Designing a nanobody against a fibronectin type-III domain

The target is a fibronectin type-III domain-containing protein from Lentimicrobium sp.

Target sequence: MTGKAASLPVIDDVDVVIDGGTATISANITPGNASTIVGLQHGATNEYGTDTRSEESPLSGYETVRDEWEITGLLPGTYHYMIYATNALGTAETEDLTFEII

Starting nanobody, numbered sequentially along the chain: QVQLVESGGGLVRPGGSLRLSCAASGSISSFYFVGWYRQAPGKQRELVARIFIGGHIRYADSVKGRFTISRDNAKNAVYLQMNSLKPEDTAVYYCNALSESDDAPEYWGQGTQVTVSS

Predicted structure:
Amino acid sequence: MTGKAASLPVIDDVDVVIDGGTATISANITPGNASTIVGLQHGATNEYGTDTRSEESPLSGYETVRDEWEITGLLPGTYHYMIYATNALGTAETEDLTFEII
Amino acid sequence: QVQLVESGGGLVRPGGSLRLSCAASGSISSFYFVGWYRQAPGKQRELVARIFIGGHIRYADSVKGRFTISRDNAKNAVYLQMNSLKPEDTAVYYCNALSESDDAPEYWGQGTQVTVSS
């Protein structure tokens, strides 16, 4: 049973791990008891270009889930990303974030 | 199954305006999001504007203040009002949507050309 109200999704604990030309981005997502789509926008600029939905989306229920994205084959440079989570109550977004491949 | 059809593209001089339309056809449910991407020749595709299911709107920094996205749920249509157009806005503009069904299928239109040129 659940009669609890839905709430906005929450994104926290964003992290990125670099290994050569591979970036692994992860974050905690709390869906707020509503069907929640989670995605990562990323690219060479802060206008991104690629939107990759997390494999477990849509999420539901109350439990925080650790979502993860692996971006491979990256050439040296600075890359931009932003994580979003959206449900019927609203949308959470991170700020524009960056990482470097050396 | 949803089909997205863009219209309203064309040739316009710098400083001009265009209004793009994206009509959805077939069976339609709510979208998790709907929006516009663009791609110029030799460049990577980029997000222009997106409306999320709860009403939040995101714009690319390069178009803020000049472009306005809107949605007419009764007509199953999404619009992009483009003002103060610049040569850098020249691109094919694509409508994009993610359906709120269990599988969350993603849809893309075929694109409409916008050319900003003297």

All structures and changes in binding described here are predictions, not measurements.

Round 1. When F52L is modeled, the complex is greatly destabilized. The binder's Phe52, in CDR2, lies against Tyr84, Thr86 and Thr91 on the target's strands, whereas the leucine variant cannot be placed reliably. Leucine is hydrophobic too, so this patch probably needs the broad, flat face of a ring. Phe52 stays.

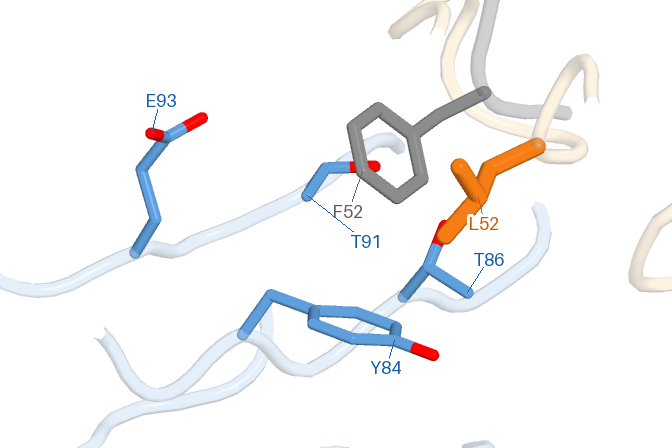
F52L beside target Tyr84, Thr86, Thr91 and Glu93, with the old side chain gray, the new one orange and target residues blue. In every panel, a dashed line is a polar contact in that particular model; only those that persist from model to model count as bonds in the text.

Round 2. I read the prediction for Y32F as a non-event for binding. Tyr32, in CDR1, hydrogen-bonds to target Ser35 and rests against Ile37 and Pro58. Phenylalanine gives up the hydrogen bond but touches the same residues plus Thr86, and the binder's Ala104 now meets Pro58. The hydroxyl seems dispensable, but removing it brings no advantage, so Tyr32 remains.

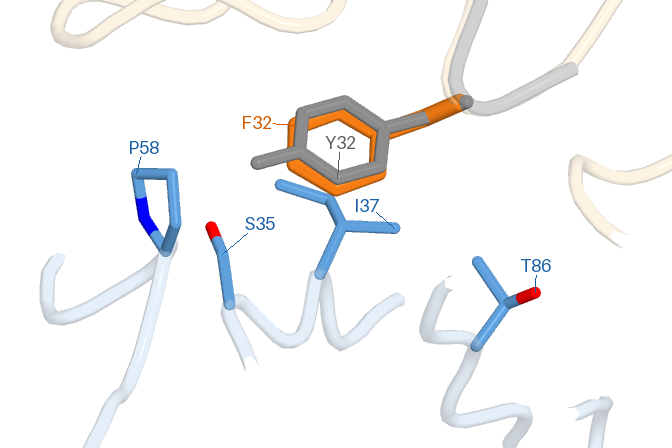
Y32F with target Ser35, Ile37, Pro58 and Thr86.

Round 3. The predicted effect of H56K is weaker binding. His56, in CDR2, contacts target Thr91 and Glu93 and hydrogen-bonds to the latter. Lysine touches the same residues and makes a salt bridge with Glu93, which looks attractive on paper. The contacts do not explain the loss, though holding a flexible lysine still may cost more than the bridge repays. His56 is kept.

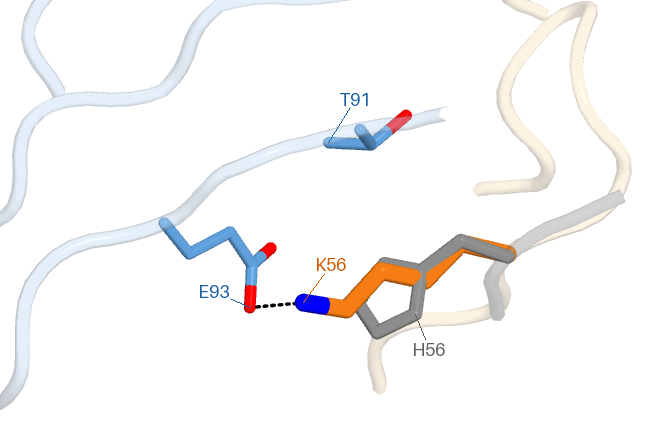
H56K with target Thr91 and Glu93.

Round 4. Relative to the best design so far, R50E is predicted to be detrimental to binding. Arg50, in CDR2, forms a salt bridge with target Asp51. Glutamate puts a negative charge near that aspartate, presumably turning attraction into repulsion. We keep Arg50.

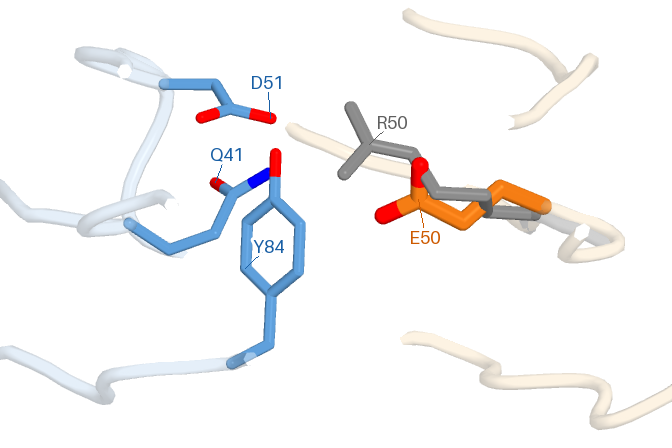
R50E with target Gln41, Asp51 and Tyr84.

Round 5. Modeling R58E together with L98F destabilizes the complex severely. Arg58, in CDR2, touches target Met82 and pairs with Glu93, while Leu98, in CDR3, touches target Ile37. The variant has no dependable binding position. Glutamate might repel Glu93, and phenylalanine might crowd its neighbors, but we cannot separate the effects. Both mutations are dropped.

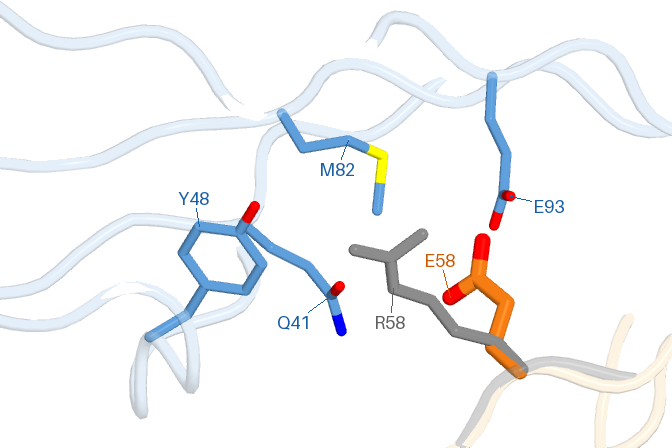
R58E, overlaid on the earlier design's pose, with target Gln41, Tyr48, Met82 and Glu93.

Round 6. As I see the prediction, A104M is a gain for binding. Ala104, in CDR3, hydrogen-bonds to target Arg53 through its backbone. Methionine trades that bond for contact with Ser57 and Pro58 in a target loop, which its long, pliable side chain probably covers better. Elsewhere, binder Phe33 gains contact with target Ile37 as Leu98 loses it, binder Arg58 settles against Glu93, and framework Leu47 forms a backbone hydrogen bond with target Glu47. This becomes the best design so far.

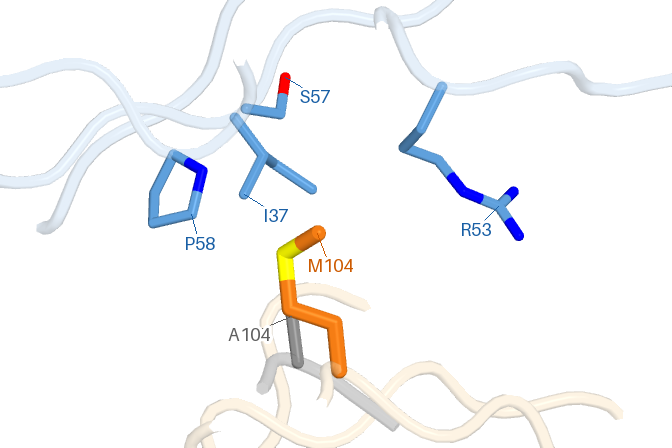
A104M with target Ile37, Arg53, Ser57 and Pro58.

Round 7. The expected effect of Y32L is much weaker binding. The binder's Tyr32 hydrogen-bonds to target Ser35 and leans on Ile37, and with leucine the model finds no convincing complex. Since phenylalanine is tolerated here, the ring probably matters more than the hydroxyl. Tyr32 stays.

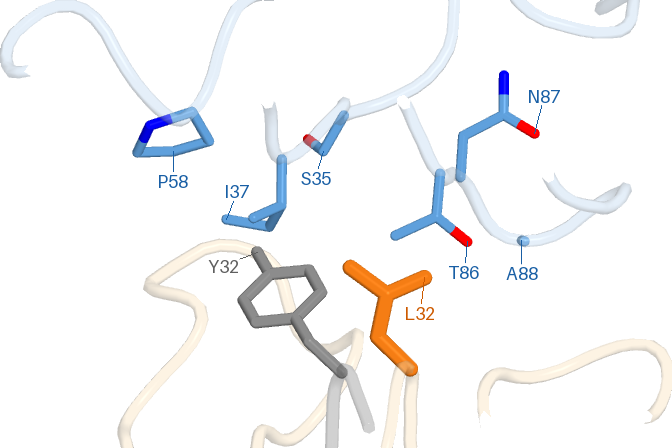
Y32L with target Ser35, Ile37, Pro58, Thr86, Asn87 and Ala88.

Round 8. Compared with the best design so far, R58H is expected to be beneficial for binding. The binder's Arg58 touches target Met82 and Glu93, forming a salt bridge with the latter. Histidine loses Met82 but stays against Glu93 with a hydrogen bond, while framework Tyr37 gains a hydrogen bond to target Gln41 and framework Leu47 comes to touch it. The compact ring may let the framework sit closer. His58 is carried forward with Met104.

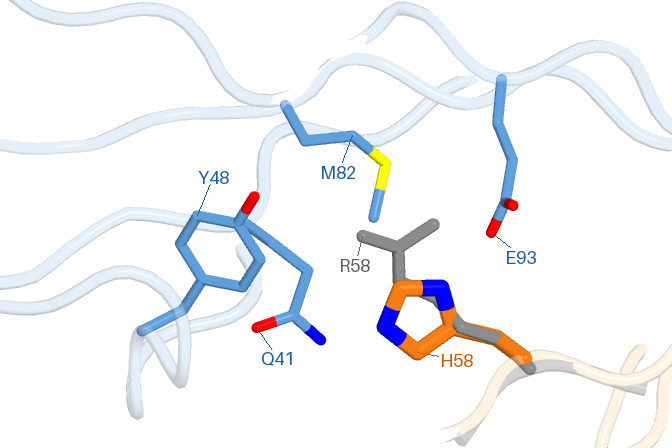
R58H with target Gln41, Tyr48, Met82 and Glu93.

Round 9. When F33W and E106Y are modeled together, the complex is destabilized. Phe33, in CDR1, touches target Ile37 and Tyr84; tryptophan leaves Ile37, reaches Asp51 and hydrogen-bonds to Tyr84. In CDR3, Glu106 has a salt bridge with target Arg53; tyrosine instead hydrogen-bonds to Asp51 and to the backbone of Asp51 and Arg53. The new bonds apparently fail to cover the losses, though either mutation could be responsible. Neither is kept.

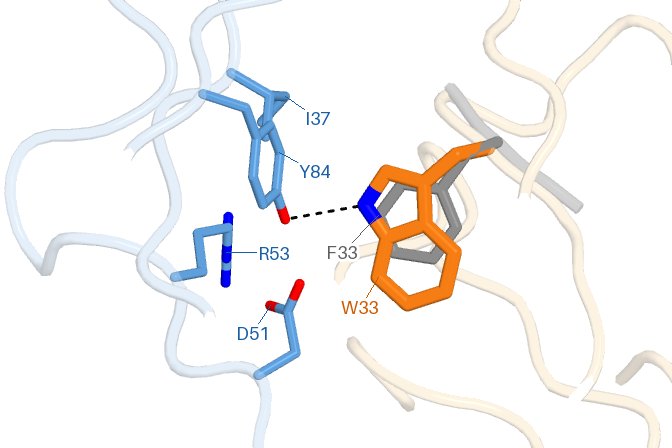
F33W with target Ile37, Asp51, Arg53 and Tyr84.

Round 10. To my eye, E106R is a large predicted loss for binding. It removes the salt bridge between binder Glu106 and target Arg53, and the variant cannot be positioned with confidence. Placing one arginine near another plausibly adds repulsion to the loss of attraction. Glu106 remains.

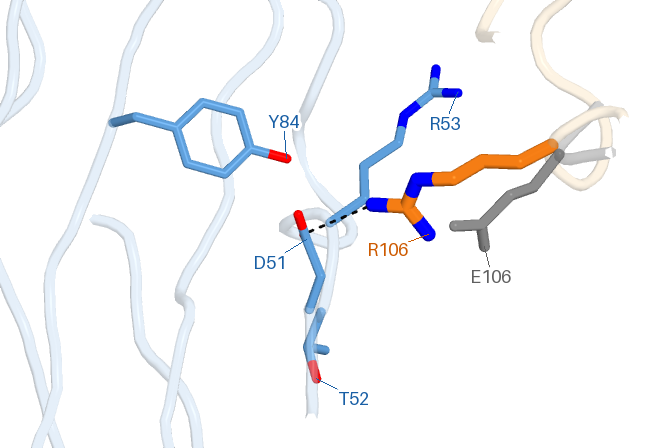
E106R with target Asp51, Thr52, Arg53 and Tyr84.

Round 11. The computed result of L98I is that binding gets weaker. The binder's Leu98 now lies against target Arg53, and so does isoleucine. Binder Ser62 even gains a backbone hydrogen bond to target Glu47, and Met104 reaches Ile37. These contacts leave the loss unexplained; perhaps branching next to the backbone suits CDR3 less well. We keep Leu98.

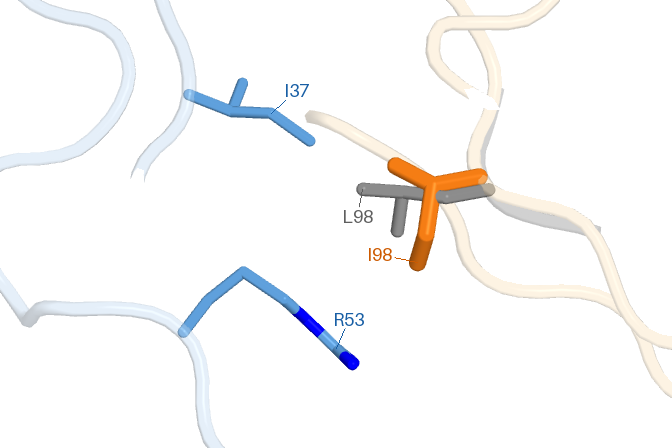
L98I with target Ile37 and Arg53.

Round 12. Against the best design so far, F52N is predicted to be very detrimental to binding. The binder's Phe52 covers target Tyr84, Thr86 and Thr91, and the asparagine variant yields no trustworthy arrangement. Although these target side chains all carry hydroxyls, a small polar amide seems a poor replacement for a ring lying across them. Phe52 is retained.

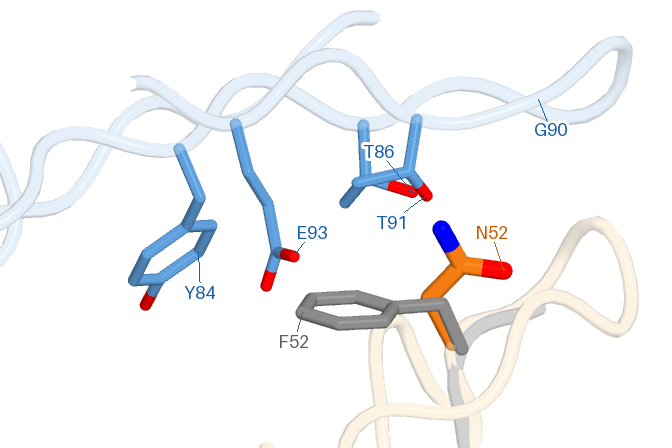
F52N, overlaid on the earlier design's pose, with target Tyr84, Thr86, Gly90, Thr91 and Glu93.

Round 13. Modeling Y32L with G54A leaves the complex far less stable. The binder's Tyr32 engages target Ser35 and Ile37, while Gly54, in CDR2, only grazes Asn87, Ala88 and Gly90. No reliable complex emerges for the variant. Y32L alone does similar damage in round 7, so it could account for this result, and we learn little about alanine at 54. Both are discarded.

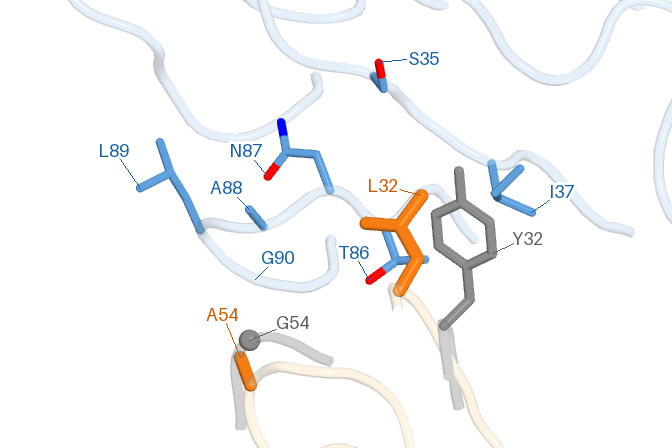
Y32L and G54A with target Ser35, Ile37, Thr86, Asn87, Ala88, Leu89 and Gly90.

Round 14. The way I read the model, F33M is a major predicted loss for binding. The binder's Phe33 contacts target Ile37 and Tyr84, but with methionine the nanobody's placement becomes uncertain. A flexible hydrophobic chain probably cannot reproduce the fit of a rigid ring against Tyr84. Phe33 stays.

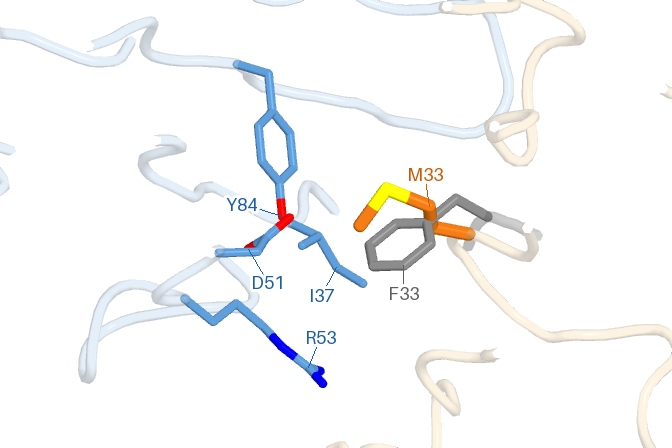
F33M with target Ile37, Asp51, Arg53 and Tyr84.

Round 15. The predicted effect of F52T is far weaker binding. Threonine is presumably too short to span target Tyr84, Thr86 and Thr91 as the binder's Phe52 does, and again no credible complex appears. Together with leucine and asparagine, this suggests that position 52 needs an aromatic ring, whatever the polarity of the alternative. Phe52 is kept.

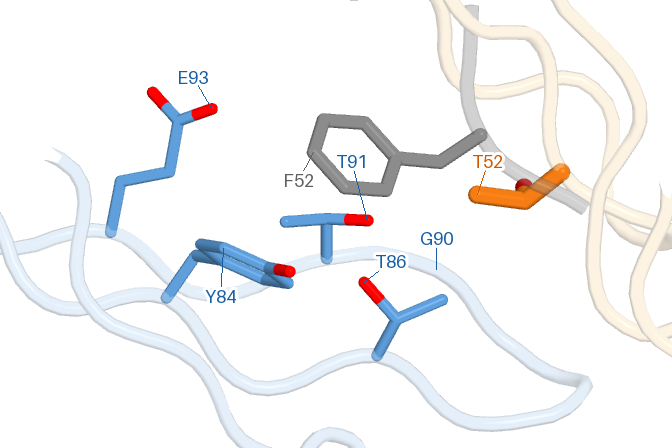
F52T with target Tyr84, Thr86, Gly90, Thr91 and Glu93.

Round 16. Relative to the best design so far, H58N with M104A is expected to harm binding greatly. Asparagine keeps the hydrogen bond from binder position 58 to target Glu93 but loses histidine's packing. Alanine gives up methionine's contact with target Ser57 and Pro58 and regains the backbone bond to Arg53. Binder Leu98 replaces Phe33 against Ile37, and framework Tyr37 and Arg45 lose hydrogen bonds to target Gln41 and the Gly49 backbone. Undoing the gain of round 6 probably contributes, but asparagine's share is unknown. Neither change is adopted.

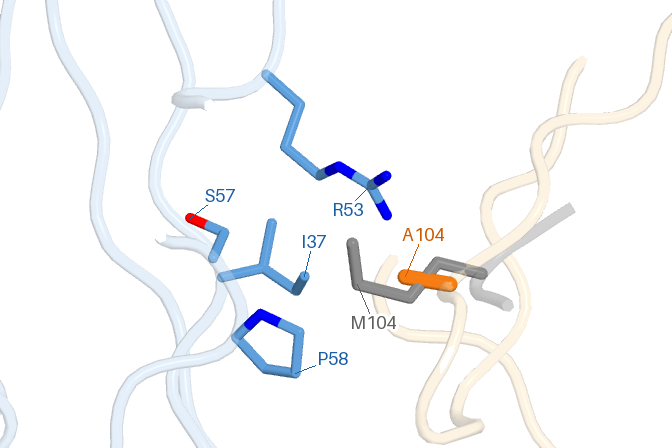
M104A with target Ile37, Arg53, Ser57 and Pro58.

Round 17. When M104Y and E106L are modeled together, the complex is strongly destabilized. The binder's Met104 lies against target Ser57 and Pro58, and Glu106 pairs with Arg53; the variant has no well-defined placement. Leucine cannot make that salt bridge, and tyrosine may be too rigid for methionine's spot, but the blame cannot be divided. Both are dropped.

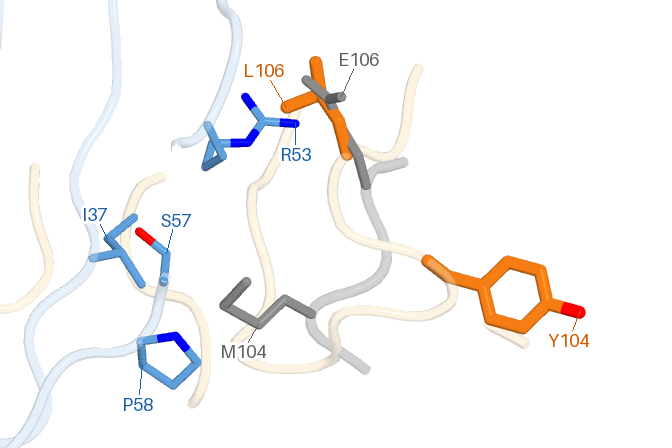
M104Y and E106L, overlaid on the earlier design's pose, with target Ile37, Arg53, Ser57 and Pro58.

Round 18. I take Y32R with G54E to be a heavy predicted loss for binding. Like the binder's Tyr32, arginine hydrogen-bonds to target Ser35 and touches Ile37, and it also bonds to the Ser35 backbone. Where Gly54 only brushes the target, glutamate contacts Leu89, Gly90 and Thr91 and hydrogen-bonds to Thr86 and Thr91. However, binder Phe33 loses Ile37 and Tyr84, and framework Tyr37 loses its bond to Gln41. One or both mutations may shift the binder, buying local bonds at the expense of the wider fit. Neither is retained.

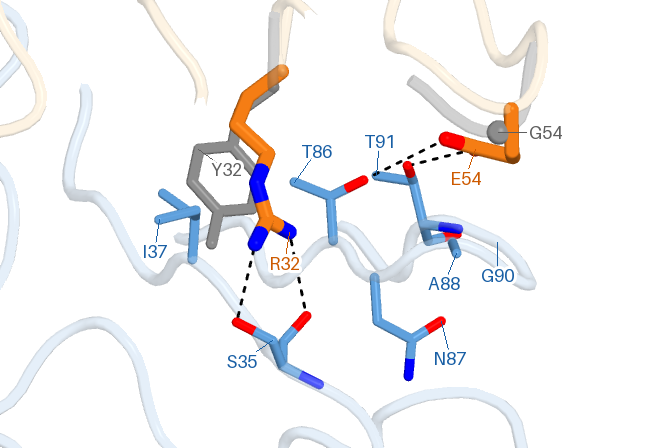
Y32R and G54E with target Ser35, Ile37, Thr86, Asn87, Ala88, Gly90 and Thr91.

Round 19. The predicted effect of F52Y with G54S is stronger binding. Tyrosine preserves the contacts of binder Phe52 with target Tyr84, Thr86 and Thr91, and extends to Glu93 with a hydrogen bond. Serine turns glycine's glancing approach into contact with Gly90 and a hydrogen bond to Thr91. Binder Ile53 gains contact with Ala88, His58 with Met82, and Leu98 with Ile37, which Phe33 loses. These modest additions seem to supply polar partners while preserving the ring's fit, though neither can be credited alone. Both are carried forward.

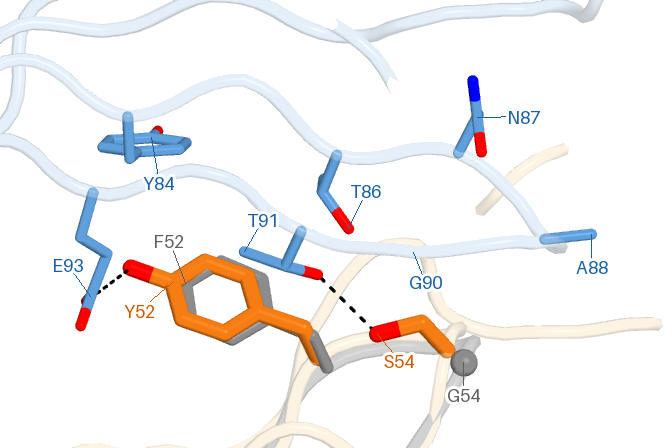
F52Y and G54S with target Tyr84, Thr86, Asn87, Ala88, Gly90, Thr91 and Glu93.

The best design overall carries F52Y, G54S, R58H and A104M. It is predicted to bind far better than the starting nanobody, with a confidently modeled interface.

Final sequence: QVQLVESGGGLVRPGGSLRLSCAASGSISSFYFVGWYRQAPGKQRELVARIYISGHIHYADSVKGRFTISRDNAKNAVYLQMNSLKPEDTAVYYCNALSESDDMPEYWGQGTQVTVSS

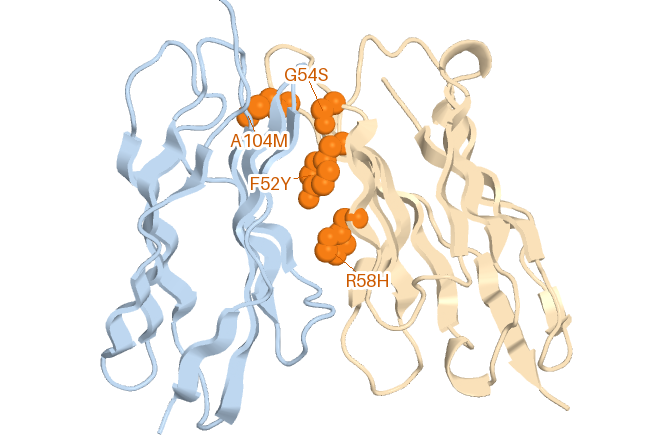
The whole final complex, with the target pale blue, the binder pale orange and side chains that differ from the start as orange spheres.

What does this target want from a binder? The predictions favor aromatic rings at three binder positions: tyrosine or phenylalanine at 32, by target Ser35 and Ile37; phenylalanine at 33, against Tyr84; and a ring at 52, across Tyr84, Thr86 and Thr91. The best combination tried pairs tyrosine at 52 with serine at 54.

Around target Glu93, the predictions favor histidines at binder positions 56 and 58 over lysine and arginine, respectively, despite the salt bridges those can form. Charge does appear to matter elsewhere, with binder Arg50 facing target Asp51 and binder Glu106 facing target Arg53. In CDR3, methionine is preferred at 104, against target Ile37, Ser57 and Pro58, and leucine at 98, against Ile37 and Arg53. The binder's framework adds hydrogen bonds to target Gln41, Asn46, Glu47 and Gly49, though these positions are not tested by mutation.

The predictions argue against nonaromatic side chains at binder positions 32, 33 and 52, reversed charges at 50 and 106, and isoleucine at 98. They favor new hydrogen bonds only when the surrounding fit is preserved.